Nanobody mutations at a helical surface of a Termititenax response regulator

The nanobody covers a largely hydrophobic surface on a two-component system response regulator from Termititenax, formed by one helix, a neighboring loop and the start of another helix. All structures and binding outcomes described here are computed, not measured.

Target sequence: MAHKIFIIDDEKSILFLSKAILVTAGYSVSTESDSTRAYQAVLNAKPDLILMDIAMPEVNGIELARNIRANPTLKDTHIFALTGMPELINEHNRIYFEKIIIKPFHMDSLLAELKNFFAGQIVAAYAEKK

Starting nanobody: QVQLVESGGGLVQAGGSLRLSCAASGYGSSIHIVGWFRQAPGKEREGVAAMLLTTGETLYADSVKGRFTISRDKGKNTVYLQMDSLKPEDTATYYCAALAETDDNNFLGQWGQGTQVTVSS

Co-folded model of the target and the binder:
């Protein structure tokens, strides 16, 4: 089964190109460009991983991440922060994010991070069963 | 940085064909992916087709799948959008954009003026 990635970014053109890259890499991808709709869209999709731009208008990514972490039905959903403003992340809010990826980044590096993350999920699940 | 220029638009009857060109200009273009986008009057810009230049793999919006084909000229920094079986709802200004991979960034270039495609019924 393909891993489910949800991309949240207010720039629709970035979403389309990012989706194309991740779909061709073998992921199941959903996107949301409207930060005011993002929480409900995530709740409906229950993705494995969210790639979240934290500097969005209306509802910023920090607040969205907090709300996601507060909902137990999303306890298995992980969040990578994508940000050109790493100063927005501090010791109090970084706990919402599995990883912080600083813009700009090479797309091959993001793909490698995703591959490593999901490989670690499989190993952890296997170890728990044994 | 990388600049992309669209050309090849025009007026065509429904069922007809057009080929758009997206030419890159600027220094050492390490372009990872090129996408075609369109914007109809009163609507938001939407993605139409994309090609990963490293692998040649493509993705299409459902509304154009089977009718549009994205391709590239191997010897030039040019990406094409072949549009067949055109419908009036394909009428829009068409733009191309790229994510370039350089040492320092992955970025979407500036939007150009685009090229107008008008499909009459």
């Amino acid at each position: 089964m393909a891993h489910k990635i949800f991309i949240i970014d207010d720039e629709k053109s970035i979403l389309f190109l990012s989706k194309a890259i991740l779909v061709t890499a073998g992921y199941s991808v959903s996107t949301e460009s409207d930060s005011t709709r993002a929480y409900q869209a995530v709740l409906n999709a229950k993705p494995d991983l969210i790639l979240m731009d934290i500097a969005m208008p209306e509802v910023n990514g920090i607040e969205l991440a907090r709300n996601i972490r507060a909902n137990p039905t999303l306890k298995d959903t992980h969040i990578f922060a994508l940000t050109g403003m790493p100063e927005l992340i501090n010791e109090h809010n970084r706990i919402y994010f599995e990883k912080i990826i600083i813009k700009p980044f090479h797309m091959d590096s993001l793909l490698a991070e995703l591959k490593n993350f999901f490989a670690g999920q499989i190993v952890a699940a296997y170890a728990e069963k044994k | 940085q990388v600049q992309l220029v669209e050309s090849g638009g025009g007026l065509v009857q429904a069922g007809g064909s057009l080929r758009l060109s997206c030419a890159a200009s600027g220094y050492g273009s390490s372009i990872h992916i090129v996408g075609w986008f369109r914007q109809a009057p009163g609507k938001e810009r939407e993605g139409v087709a994309a090609m990963l230049l490293t692998t040649g793999e493509t993705l299409y919006a459902d509304s154009v799948k089977g009718r549009f084909t994205i391709s590239r000229d191997k010897g030039k920094n040019t990406v094409y959008l072949q549009m067949d079986s055109l419908k009036p709802e394909d009428t829009a200004t068409y733009y191309c954009a790229a994510l370039a991979e350089t040492d320092d960034n992955n970025f979407l270039g500036q939007w150009g003026q685009g090229t107008q495609v008008t499909v009459s019924s």

Numbering is sequential along each chain and follows no antibody scheme. The target's helical face runs from Lys12 to Thr24, and the adjoining segment includes Pro104 to Asp108. The starting nanobody serves as the first lead.

1. Glu57Lys changes a CDR2 residue resting on target Thr24, and Phe107Gln a CDR3 residue without a steady contact. The pair is computed to be favorable and becomes the current lead. Lys57 adds a hydrogen bond to the backbone of target Thr24, Gln107 grazes target Ile14, and CDR3 gains contacts with target Pro104, His106 and Met107. Either mutation could be responsible.

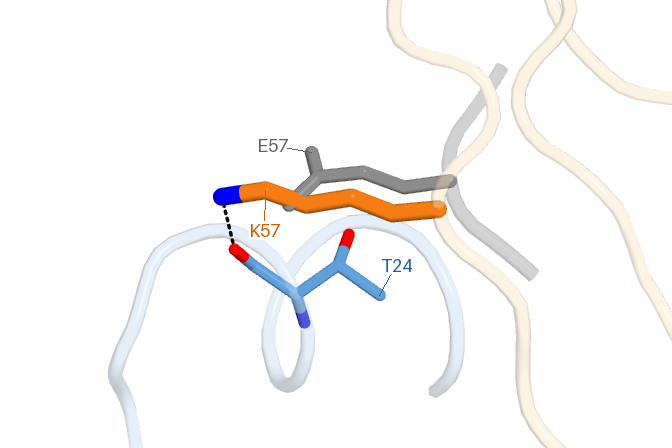
Glu57Lys is shown beside target Thr24, with the old side chain gray, the new one orange and the target blue. Here and below, any dashes link polar atoms that lie close in one sampled model; the text follows the consensus of the predictions, so the two can differ.

2. Gln107Ile and Leu108Thr alter CDR3, where Gln107 grazes target Ile14 and Leu108 lies against target Ser13, Ile14 and Leu17. This mutant is computed to be strongly unfavorable. Ile107 finds no steady partner, and Thr108 retains only Ile14. A smaller, polar residue at 108 probably covers this patch poorly, although its effect is not isolated.

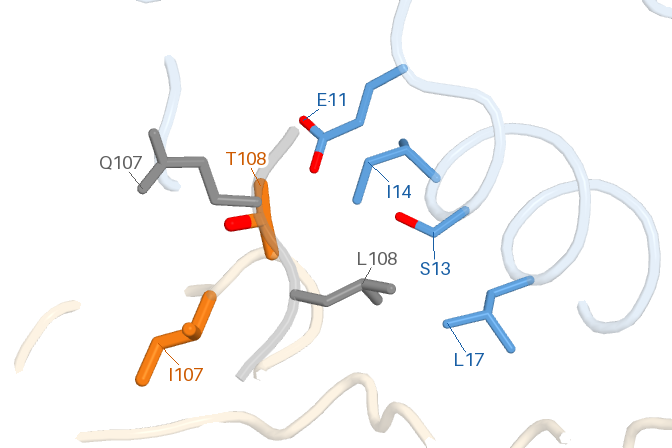
Leu108Thr and Gln107Ile appear with target Glu11, Ser13, Ile14 and Leu17.

3. Ile33Met replaces a CDR1 residue seated on target Leu17 and Ile21, while Gln107Leu replaces the glutamine near target Ile14. The result is computed to be unfavorable. Met33 keeps both contacts and adds target Ala20, and Leu107 brushes target Leu17, but CDR3 loses packing against target Lys103 and Pro104. Those losses, or methionine's flexibility, may outweigh the gain.

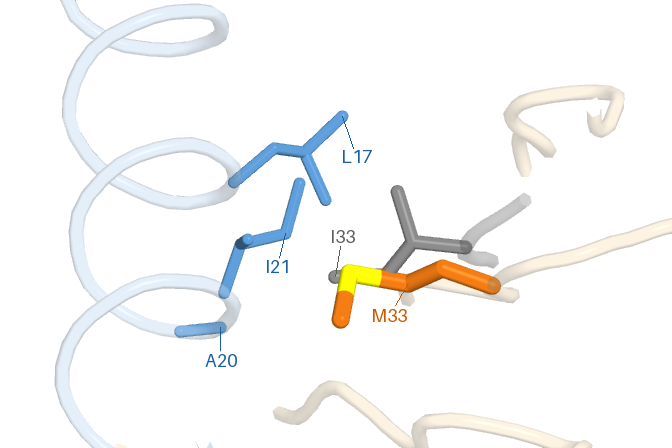
Ile33Met appears with target Leu17, Ala20 and Ile21.

4. Leu59Ala changes a CDR2 side chain spanning target Lys19, Ala20 and Val23, and Asp103Ser a CDR3 residue skimming target Phe105. Together they are computed to be unfavorable. Ala59 reaches only Ala20, Ser103 remains marginal, and binder Lys57 loses its hydrogen bond. Reduced coverage of the helix is the likeliest cause.

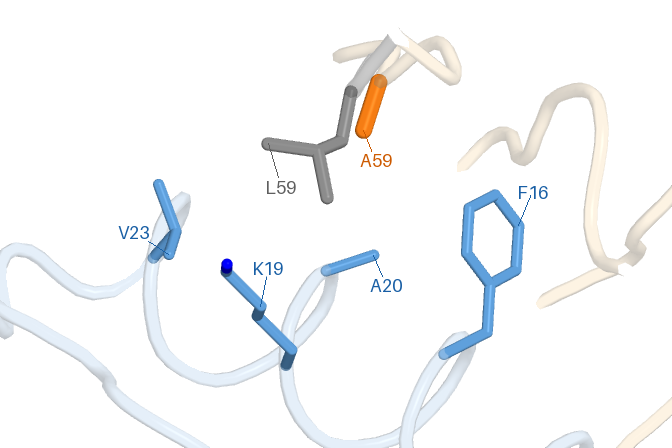
Leu59Ala appears with target Phe16, Lys19, Ala20 and Val23.

5. Leu108Phe alone replaces the leucine lying on target Ser13, Ile14 and Leu17. It is computed to be unfavorable. The ring keeps Ile14 and Leu17 but not Ser13, and CDR3 loses packing against target Lys103, Pro104 and Met107. Since both side chains are hydrophobic, shape appears to matter here.

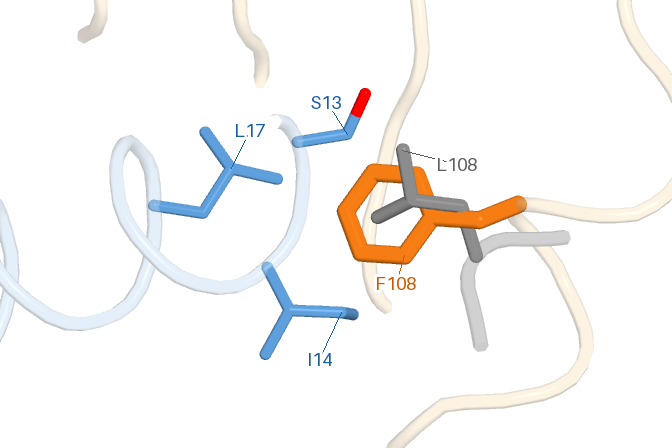
Leu108Phe appears with target Ser13, Ile14 and Leu17.

6. Asp103Pro replaces the aspartate that skims target Phe105. The computed effect is neutral, and the current lead is retained. Pro103 lightly touches target Pro104 and Phe105, while binder Asn105 loses target Met107. This peripheral position seems to tolerate a rigid, uncharged residue.

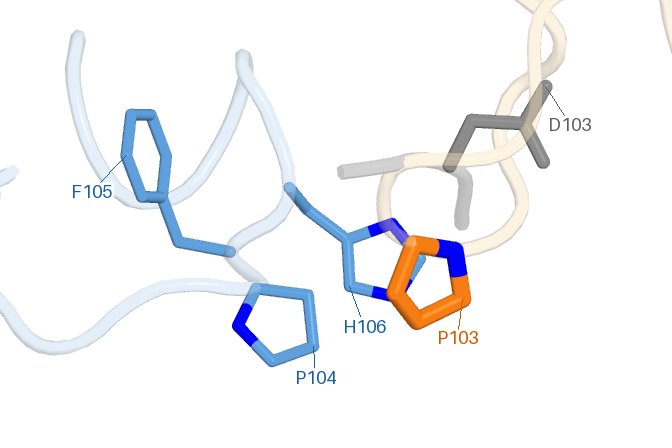
Asp103Pro appears with target Pro104, Phe105 and His106.

7. Ile33Tyr alters the contact with target Leu17 and Ile21, and Asp104Phe the CDR3 contact with target Pro104. The combination is computed to be strongly unfavorable. Phe104 meets target Ile14 and Met107 and forms a backbone hydrogen bond with target Phe105, but Tyr33 loses Leu17. Tyrosine may fit the helix poorly, though the rearranged CDR3 contacts could also contribute.

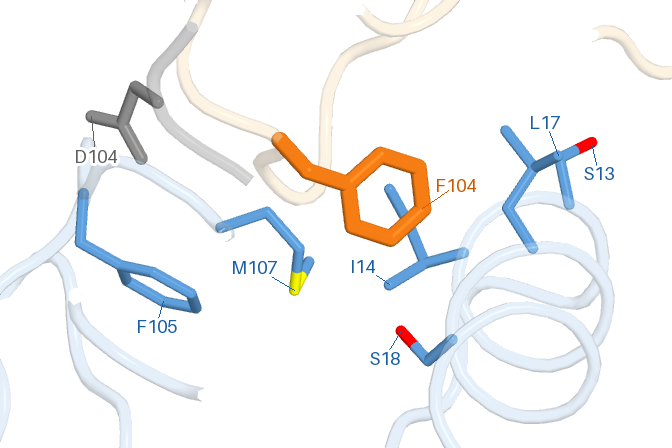
Asp104Phe appears near target Ile14, Phe105 and Met107, with the old binder overlaid on the new pose.

8. Ala50Val enlarges a CDR2 residue just within reach of target Phe16, Leu17 and Ala20, and Asp104Trp replaces the aspartate on target Pro104. This mutant is computed to be unfavorable. Val50 packs against all three neighbors, and Trp104 against target Ser18, Ile21, Phe105, Met107 and Leu110. However, binder Ile33, Leu59 and Asn105 each lose a contact, suggesting that added bulk displaces existing packing.

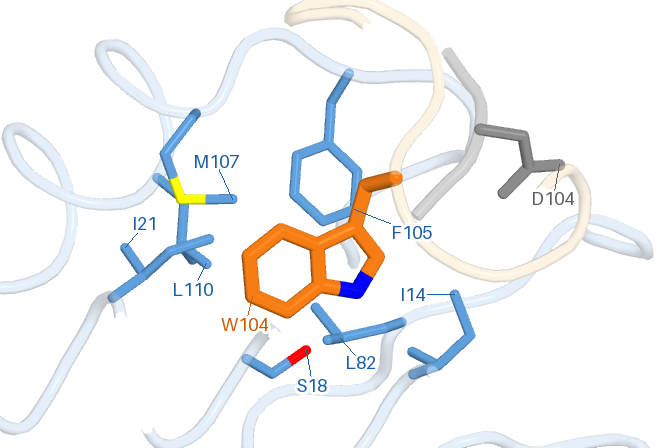
Asp104Trp appears with target Ser18, Ile21, Phe105, Met107 and Leu110.

9. Lys57Leu replaces the lysine hydrogen-bonded to target Thr24, and Asn105Gly removes a CDR3 side chain lying on target Phe105 and Met107. The pair is computed to make little difference and is not kept. Leu57 touches Thr24 without the bond, and Gly105 makes only glancing contacts, but binder Asn106 gains hydrogen bonds to the backbone of target Phe105 and Met107. Gains and losses may cancel.

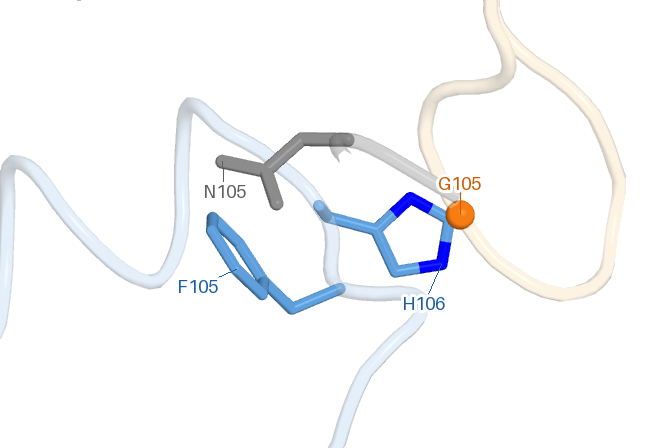
Asn105Gly appears near target Phe105 and His106, with the old binder overlaid on the new pose.

10. Ala50Met changes the alanine facing target Phe16, Leu17 and Ala20, and Leu108Ile the leucine on target Ser13, Ile14 and Leu17. The outcome is computed to be strongly unfavorable. No reliable binding arrangement emerges, so contacts cannot explain it. Crowding by methionine is plausible, as is a poor fit of isoleucine.

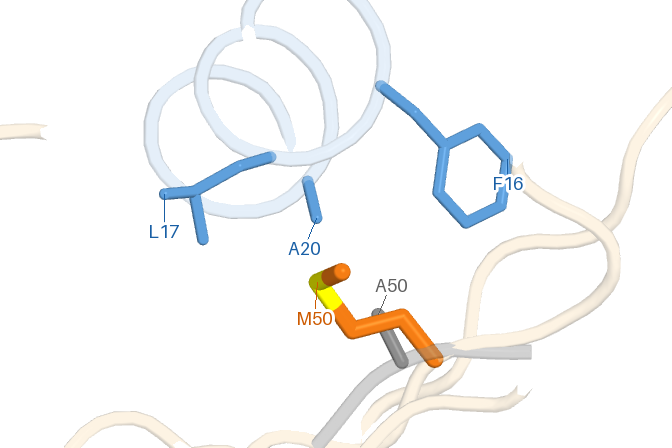
Ala50Met appears with target Phe16, Leu17 and Ala20.

11. His32Tyr replaces a CDR1 histidine that only brushes target Ile21, Met107 and Asp108. Computed to be favorable, this mutant becomes the current lead. Tyr32 packs against Ile21 and Met107 and hydrogen-bonds to Asp108, although binder Leu52 loses target Thr24. Tyrosine probably suits this boundary by offering a ring to the nonpolar residues and a hydroxyl to the carboxylate.

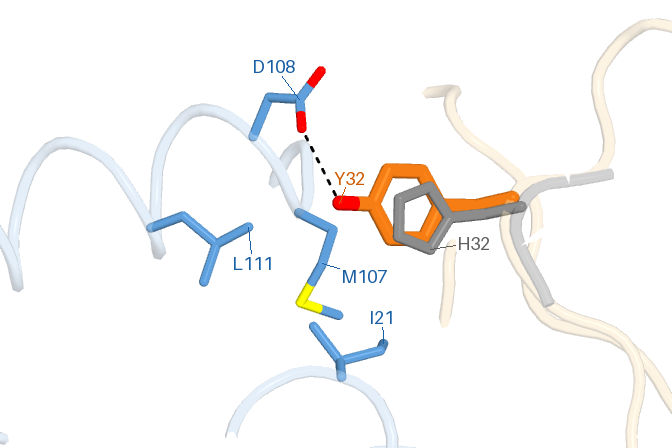
His32Tyr appears with target Ile21, Met107, Asp108 and Leu111.

12. Asp104Val replaces an aspartate now in slight contact with target Pro104. The mutation is computed to be neutral and is not carried forward. Val104 rests on target Phe105 and Met107, but the added packing brings no evident benefit, which the contacts leave unexplained.

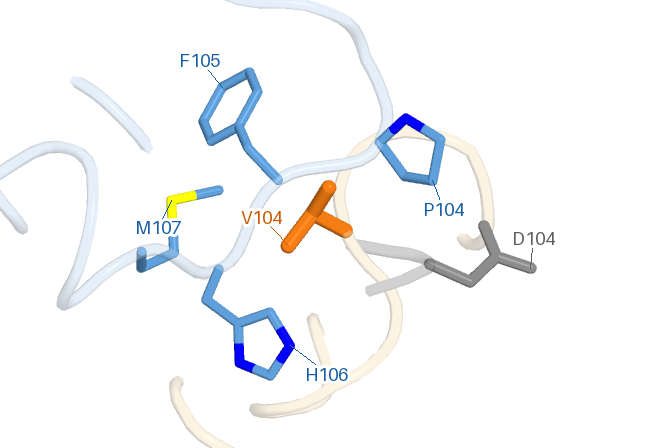
Asp104Val appears with target Pro104, Phe105, His106 and Met107.

13. Ile33Leu changes the residue on target Leu17 and Ile21, and Ala50Phe the alanine near target Phe16, Leu17 and Ala20. Together they are computed to be strongly unfavorable. The nanobody cannot be placed with confidence. Every mutant enlarging binder position 50 has fared poorly, suggesting limited room, though each carries a second mutation.

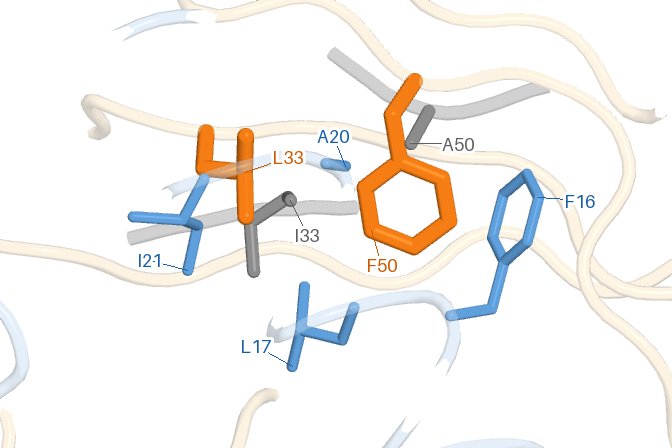
Ile33Leu and Ala50Phe appear with target Phe16, Leu17, Ala20 and Ile21.

14. Ile33Ser alone changes the side chain covering target Leu17 and Ile21. Its effect is computed to be strongly unfavorable. Serine scarcely reaches either residue, and new packing by binder Ala50 and Leu52 does not compensate. A short, polar side chain presumably leaves this hydrophobic patch poorly buried.

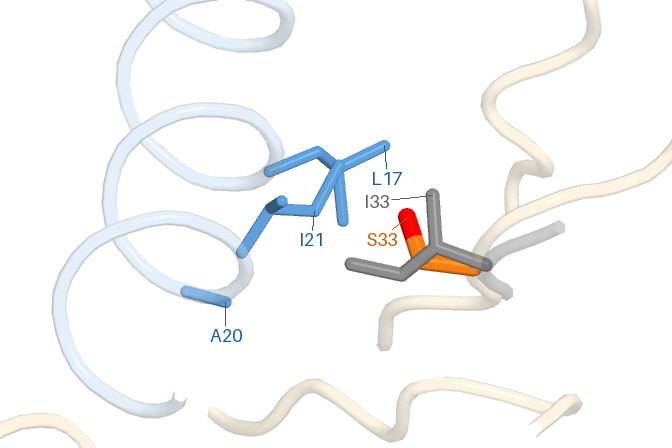
Ile33Ser appears with target Leu17, Ala20 and Ile21.

15. Thr54Arg replaces a CDR2 residue with no steady contact, and Asn105Gly the asparagine on target Phe105 and Met107. The pair is computed to be favorable and becomes the current lead. Arg54 forms a salt bridge with target Asp108, against which binder Tyr32 now also packs. Gly105 skims the target loop, and binder Asn106 again bonds to the backbone of target Phe105 and Met107. The neutral result for Asn105Gly with Lys57Leu points toward the salt bridge, but neither mutation is tested alone.

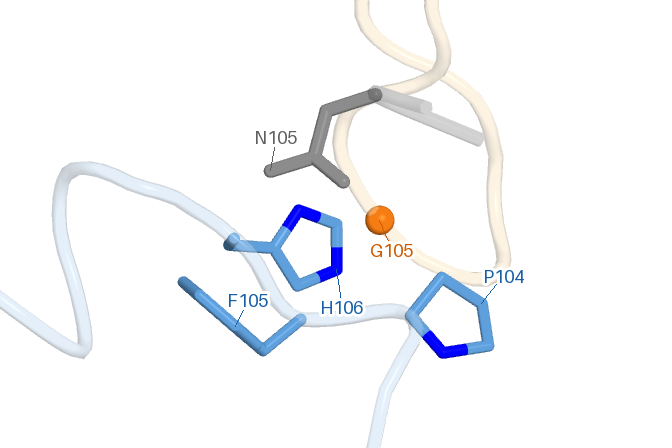
Asn105Gly appears near target Pro104, Phe105 and His106, with the old binder overlaid on the new pose.

16. Glu101Ile changes a CDR3 residue that has no stable target contact in the current lead. It is computed to leave binding essentially unchanged and is not adopted. Ile101 also lacks a partner, which probably explains the indifference, although binder Asn106 gains packing against target His106.

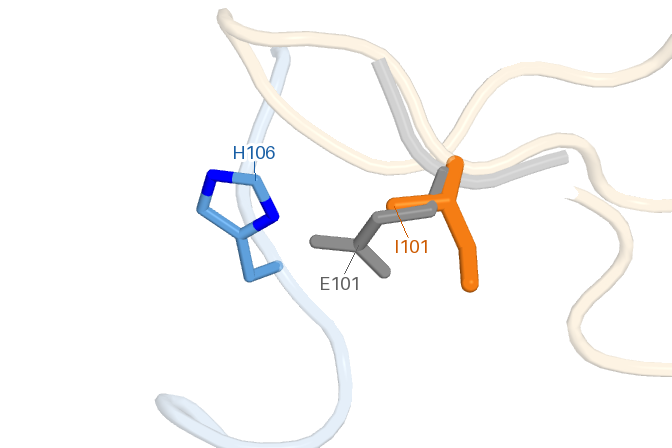
Glu101Ile appears with target His106.

The best design overall is mutant 15, carrying His32Tyr, Thr54Arg, Glu57Lys, Asn105Gly and Phe107Gln. It is computed to be far more favorable than the starting nanobody, and its interface is predicted with confidence.

Final nanobody: QVQLVESGGGLVQAGGSLRLSCAASGYGSSIYIVGWFRQAPGKEREGVAAMLLRTGKTLYADSVKGRFTISRDKGKNTVYLQMDSLKPEDTATYYCAALAETDDGNQLGQWGQGTQVTVSS

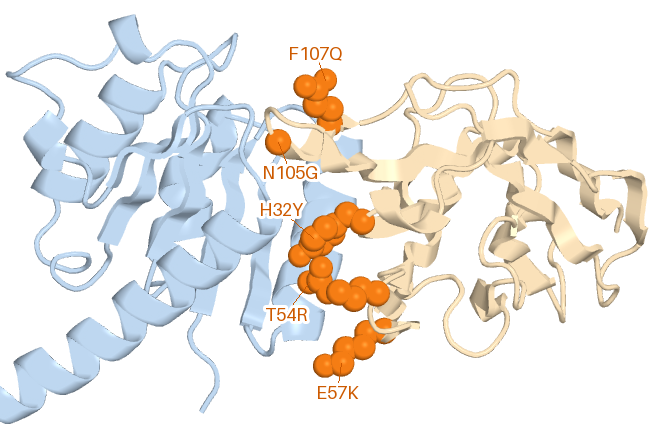
The final complex shows the target in pale blue and the binder in pale orange, with side chains that differ from the start as orange spheres.

The predictions favor a binder that covers the target helix with closely fitting hydrophobic side chains: Ile33 on target Leu17 and Ile21, Leu59 on target Lys19, Ala20 and Val23, and Leu108 on target Ile14. Binder Phe37, Leu52, Leu99 and Trp111 extend this surface, and Glu44 pairs with target Lys12, although none of these five is varied.

Around that core, the favored design places Tyr32 and Arg54 against target Asp108, and uses Lys57 and Asn106, the latter beside a glycine, to hydrogen-bond with the target backbone. The predictions disfavor serine at binder position 33 and phenylalanine at 108 and, less certainly, shortening 59 or enlarging 50. Extra hydrophobic surface at binder positions 101, 103 or 104 brings no predicted gain.